# Fitting a minibinder to the exposed strand of an HMA domain

An exposed β-strand poses an awkward chemical problem. Its backbone needs hydrogen-bond partners, while the side chains around it mix greasy surface with charges that are costly to take out of water. The target here, an HMA domain-containing protein from fabids, presented such a strand beside a helix bearing both acidic and basic residues. All structures and binding effects here are model predictions, not experimental findings.

Target sequence: MKQKIVLGVQMNCQKCRRKALEVVAETDGVSFLGLEGENKEKVVVIGDGVDAAKLACRLRKKVGHTAIISVAPTDN

Starting minibinder: QNLIFEMEKKGFVTFAFEAEEGGNPYWMAFKAKSREKAEKIMEKVEEVYNKLSYEELEEYIVELLEEIQ

In silico complex, binder last:
Amino acid sequence: MKQKIVLGVQMNCQKCRRKALEVVAETDGVSFLGLEGENKEKVVVIGDGVDAAKLACRLRKKVGHTAIISVAPTDN
Amino acid sequence: QNLIFEMEKKGFVTFAFEAEEGGNPYWMAFKAKSREKAEKIMEKVEEVYNKLSYEELEEYIVELLEEIQ
Repeated sequence: MKQKIVLGVQMNCQKCRRKALEVVAETDGVSFLGLEGENKEKVVVIGDGVDAAKLACRLRKKVGHTAIISVAPTDN
Repeated sequence: QNLIFEMEKKGFVTFAFEAEEGGNPYWMAFKAKSREKAEKIMEKVEEVYNKLSYEELEEYIVELLEEIQ
């Protein structure tokens, strides 16, 4: 079953945003990713078997301040 | 540009569409089982993307991924 993970990531430039998407795309199990929120600071990740804590850690190291906003099953 | 190539190597189809007033585009990517299925999904998305909010489009793509693959 897939989970939806929403992360708040500090991304103040286009390169930071691209790097964040790259980090998510490298993560095993991800089938959808996107940016949402009024300032596009939220990263939406949908996938199976994705470790939200590890993903947030990688984003913090490579991109910027990252917090896990939510993790929930995507149930139809 | 180089990000798009790297994501396509991992099997993602990426696209963007303009937010209101030409601001930052909405960026989405999804991974389908095959290029053919990804193209079918994109055809459906292009028919409706300007009628749906980001969240509605996200939900639609997830439903298509479950239905088509």

In the starting model, binder W27, A29 and K31 on strand 3 paired backbone to backbone with target L35, L33 and S31. Binder strands 1 and 2 faced the target's helix, and binder helix 2 lay across the target's sheet around F32 and I46. Each variant was built on and compared with the reference, meaning the best design up to that point.

## The paired strand and its flanks

Under the Y54K variant, interaction with the target was predicted to be favored. The tyrosine on binder helix 2 had rested against target G34, L35, E36 and V44 and hydrogen-bonded to the L35 backbone. Lysine traded all of that for a salt bridge with target E36, suggesting that a complementary charge suited this spot better than a ring. Elsewhere, binder M7 reached target E22, binder K9 paired with target E26, and binder K31 bonded to the backbone of target V30. This variant became the reference.

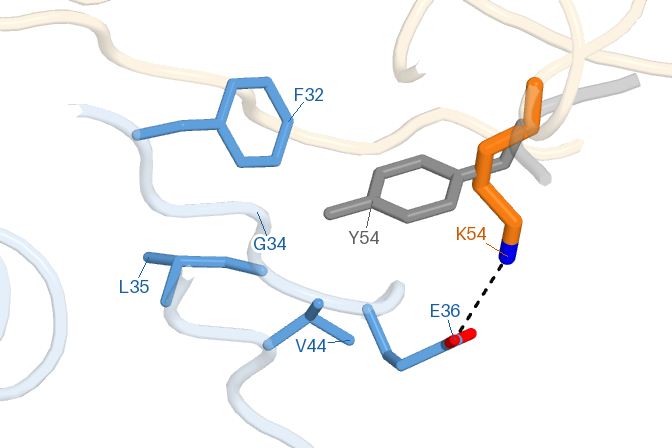
Y54K beside target F32, G34, L35, E36 and V44, with the old side chain in gray, the new one in orange and target residues in blue. The close-ups each come from a single predicted structure, whose polar contacts are dashed; the text counts only contacts that most of the models share.

Checked in silico, T14S+W27A looked like a downgrade. Alanine kept the backbone bond and some contact with target L35, but lost the tryptophan's reach to target Q14, R17 and L21. On binder strand 2, serine only grazed target A25, where threonine had sat snugly. Reduced nonpolar coverage plausibly outweighed a new salt bridge from binder E18 to target R17, though either change could have been responsible.

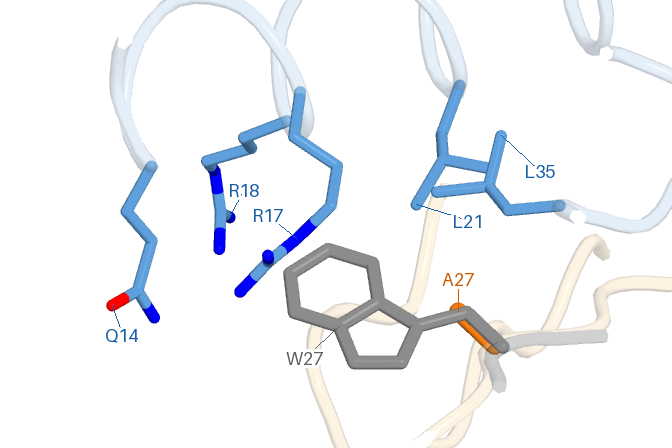
W27A with target Q14, R17, R18, L21 and L35.

As a variant of the reference, K9L+F30R was predicted to be a far weaker binder. Leucine on strand 1 removed the charge that had paired with target E26. Arginine replaced a strand 3 phenylalanine that only brushed target S31 and F32 and may have mainly supported the binder's own fold. No reliable bound arrangement emerged, so both explanations remained guesses.

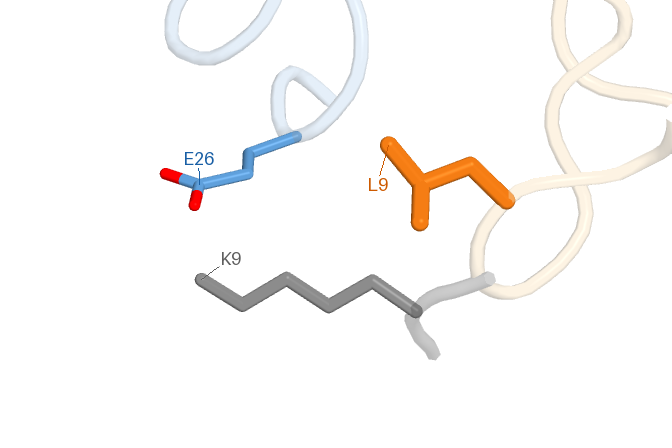
K9L overlaid on the reference pose, next to target E26.

## The surface around target S31 and F32

The L65F variant's computed affinity sank far below the reference. Leucine, near the end of binder helix 2, had leaned on target S31, and with phenylalanine the binder could not be placed with confidence. The larger, rigid ring may not have fitted the space that leucine occupied.

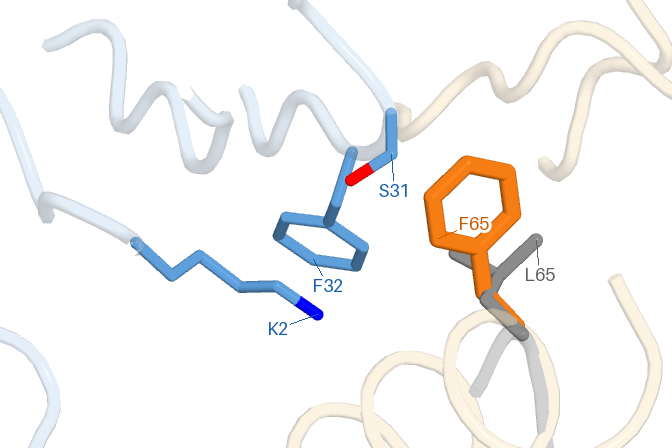
L65F overlaid on the reference pose, with target K2, S31 and F32.

M28Q+K31A severely impaired predicted binding. Glutamine still touched target F32, as methionine had, and added target G34, but it put a polar amide against an aromatic surface. Alanine preserved the strand pairing with target S31 while losing the lysine's contact with target A25 and its hydrogen bonds to the backbone of target A25, T27 and V30. An ammonium group suits the free carbonyls at the end of a helix, so that loss was a plausible cost, although neither change was tested alone.

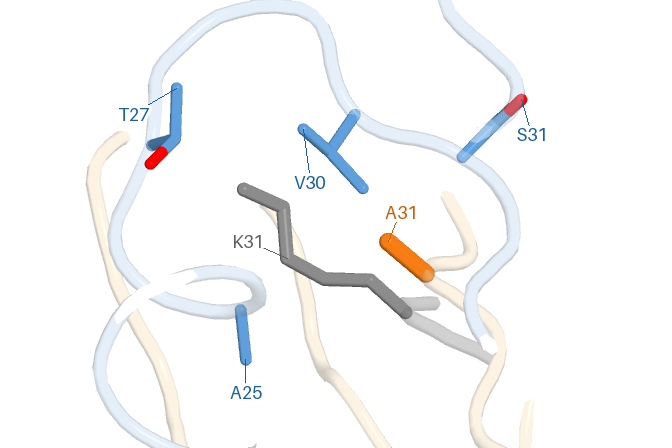
K31A with target A25, T27, V30 and S31.

In the model, M28V+E58K rendered the binder much less sticky toward the target, and left no dependable pose. Both original side chains had covered target F32, and binder E58 had also touched target I46 and formed a salt bridge with target K4. Reversing that charge could have turned attraction into repulsion, while the shorter, branched valine may have covered the ring less well.

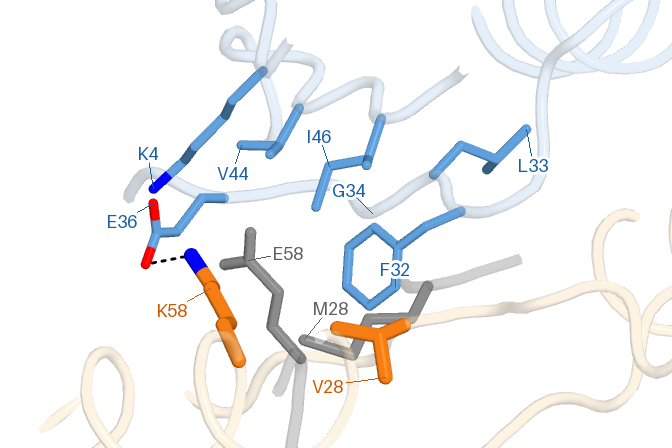
M28V+E58K with target K4, F32, E36 and I46 among the surrounding residues.

Under M28F+K31W, interaction with the target was predicted to be strongly disfavored. The complex was too uncertain to read new contacts from. Tryptophan could hardly have reproduced the lysine's bonds to the backbone of target A25, T27 and V30, and phenylalanine may have crowded target F32 where flexible methionine had fitted.

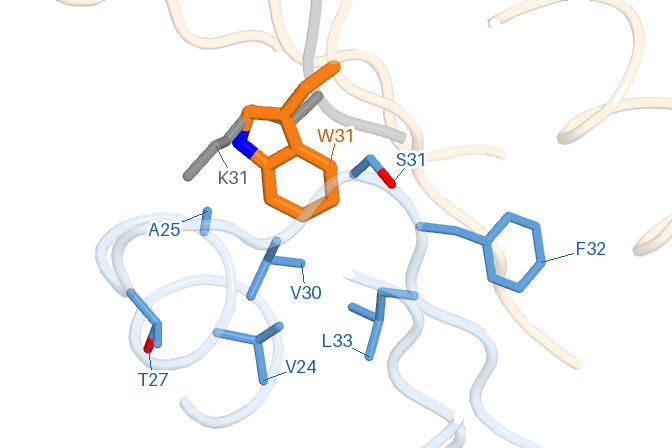
K31W with target A25, T27, V30, S31 and their neighbors.

L65K, checked in silico, looked like a major downgrade, with no convincing placement on the target. It put a charge where leucine had met target S31. Since phenylalanine had also fared badly, this position seemed to need a medium-sized aliphatic group, perhaps as much to seat helix 2 within the binder as to touch the target.

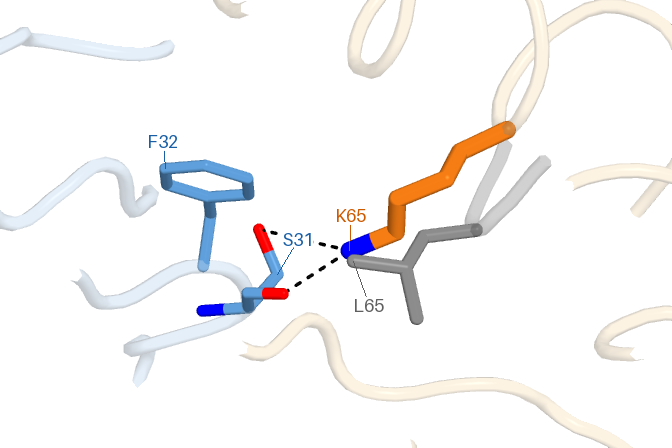
L65K beside target S31 and F32.

## Along the target's helix

Relative to the reference, which still carried only Y54K, M7Y+E66D was a stronger predicted binder. Methionine on strand 1 had touched target E22, whereas tyrosine spread over target E22, A25 and E26 and hydrogen-bonded to E26. On helix 2, aspartate kept the glutamate's salt bridge with target K2. Binder W27 also gained contact with target K40, while binder K31 lost its bond to target V30. The tyrosine's flat ring and polar tip offered the likelier explanation, but its effect was not isolated. Both changes entered the reference.

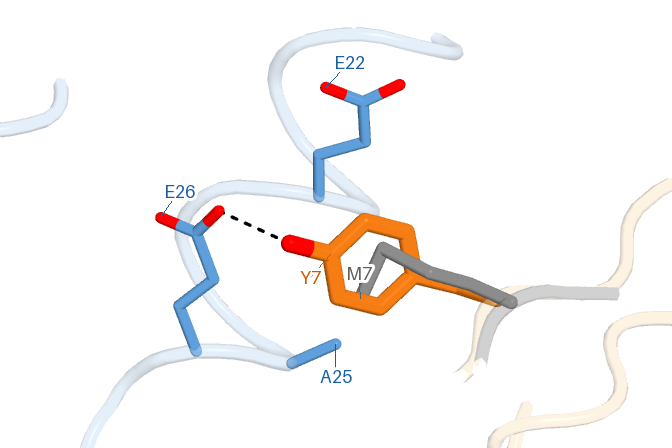
M7Y with target E22, A25 and E26.

The F5I variant's modelled affinity stayed about level with the reference. Phenylalanine on strand 1 had lain against target L21 and E22, and isoleucine met target R18 and L21. Salt bridges appeared from binder K10 to target D28 and from binder E18 to target K40, but binder Y7 let go of target E26. The gains and losses may have cancelled, with either hydrophobic side chain able to cover target L21. The reference kept F5.

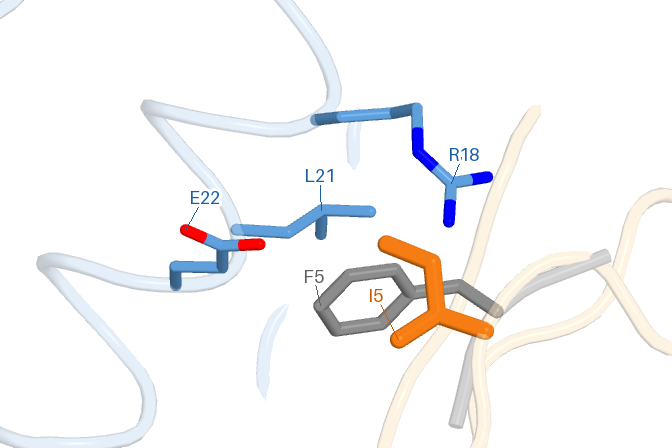
F5I with target R18, L21 and E22.

W27D impaired binding in the prediction. Aspartate retained the backbone bond to target L35 but none of the tryptophan's side-chain contact with target Q14, R17, L21, L35 and K40. The salt bridge from binder K54 to target E36 also disappeared. Despite the basic residues nearby, a short carboxylate was apparently a poor substitute for nonpolar surface over the target's leucines.

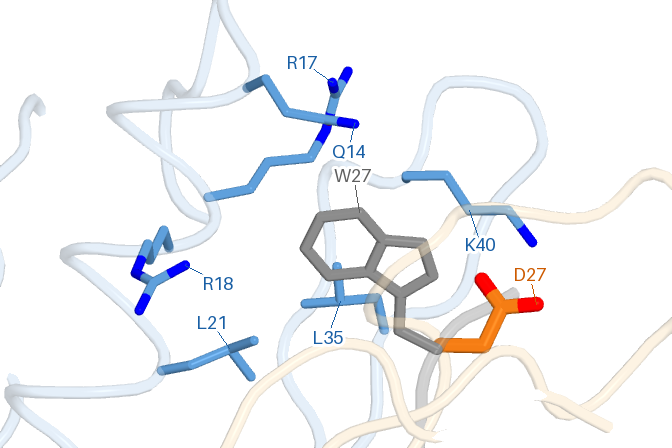
W27D with target Q14, R17, R18, L21, L35 and K40.

## Both faces of the target's sheet and the adjoining loop

With F5Y+E58Y, the computed interaction was heavily disfavored, and no trustworthy pose was found. The first change added a hydroxyl to the ring beside target L21 and E22. The second removed the acid that had paired with target K4 and added bulk near target F32 and I46. Loss of that acid was shared with the E58K variant, which made it a suspect, though each case included another change.

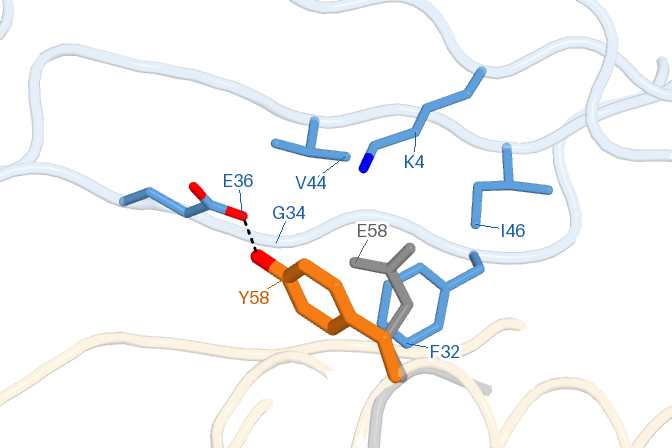
E58Y with target K4, F32, G34, E36, V44 and I46.

I61N looked like a steep downgrade in silico. Isoleucine on helix 2 had pressed against target F32, and the asparagine variant had no well-defined bound position. A small polar amide is a poor partner for a phenyl ring and also tends to destabilize helices, so both interface and fold may have suffered.

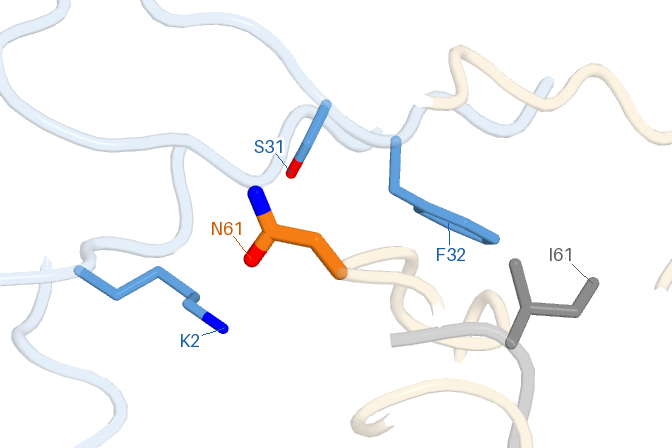
I61N overlaid on the reference pose, with target K2, S31 and F32.

As a variant of the reference, A29F was a much weaker binder by prediction. Alanine had sat in the middle of the paired strand, bonded to the backbone of target L33 and nestled against that residue. The variant's contacts could not be assigned reliably, but a phenyl ring in space suited to a methyl group could have pried the strands apart.

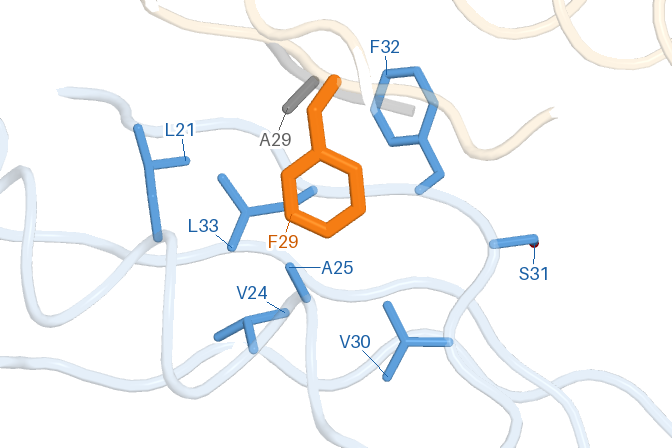
A29F with target L21, V24, A25, L33 and nearby residues.

The V62A variant's expected affinity fell far below the reference. Valine on helix 2 had touched target F32 and I46, whereas alanine made no lasting contact with the target. Binder L65 also came away from target S31, and binder K31 no longer rested on target A25. Alanine generally suits helices, so lost hydrophobic contact was the more likely cause.

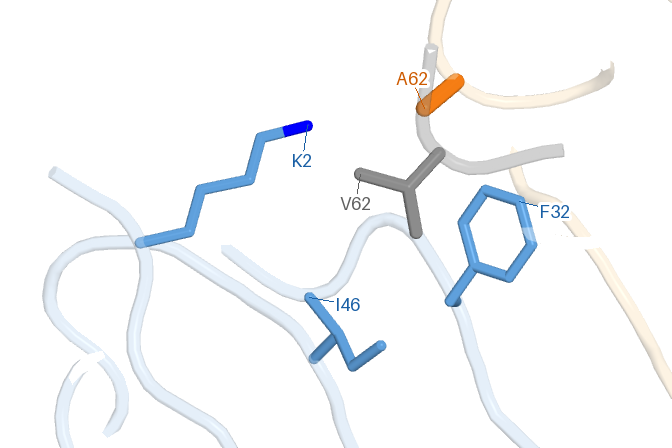
V62A with target K2, F32 and I46.

In the model, P25S+W27I made the binder stickier toward the target. Proline at the start of strand 3 had scarcely reached K40 in the target's loop, and serine hydrogen-bonded to it. Isoleucine kept the backbone bond to target L35 and contact with target L35 and K40, while giving up target Q14, R17 and L21. Binder A16 now met target L21, although binder K31 lay less closely against target A25. A branched, strand-friendly hydrophobic residue may have supplied what alanine and aspartate could not, but the serine could equally have driven the gain. Both changes were kept.

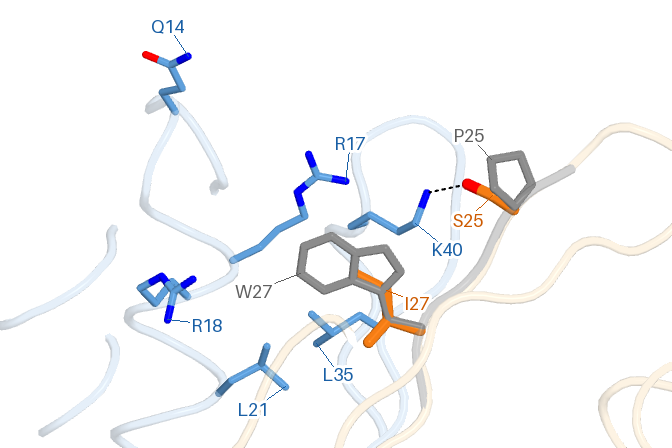
P25S+W27I with target Q14, R17, R18, L21, L35 and K40.

## The interface as a whole

The best design was M7Y+P25S+W27I+Y54K+E66D. It had a confidently modelled interface and was predicted to bind far better than the starting minibinder.

Final sequence: QNLIFEYEKKGFVTFAFEAEEGGNSYIMAFKAKSREKAEKIMEKVEEVYNKLSKEELEEYIVELLDEIQ

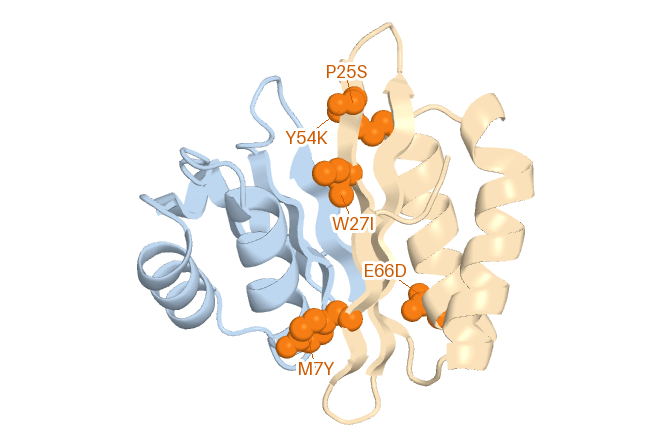
The final complex, with the target in pale blue, the binder in pale orange and side chains that differ from the start as orange spheres.

The predictions favored a binder that paired its backbone with target L35, L33 and S31 through a sizeable hydrophobic residue at 27, a small one at 29 and a lysine at 31 that reached the end of the target's helix. Over target F32, I46 and S31, they favored keeping aliphatic I61, V62 and L65 on the binder. Binder M28 and E58 belonged to the same patch, though the evidence for them, as for K31, came only from paired changes.

Around that center, the favored design matched the target's polar groups: binder K54 with target E36, binder Y7 and K9 with target E26, binder S25 with target K40, and binder acids at 58 and 66 with target K4 and K2. Binder position 5 accepted phenylalanine or isoleucine. The clearest things to avoid in the binder were aromatic bulk at 29 or 65, an acid at 27, a lysine at 65, a polar residue at 61 and a smaller side chain at 62.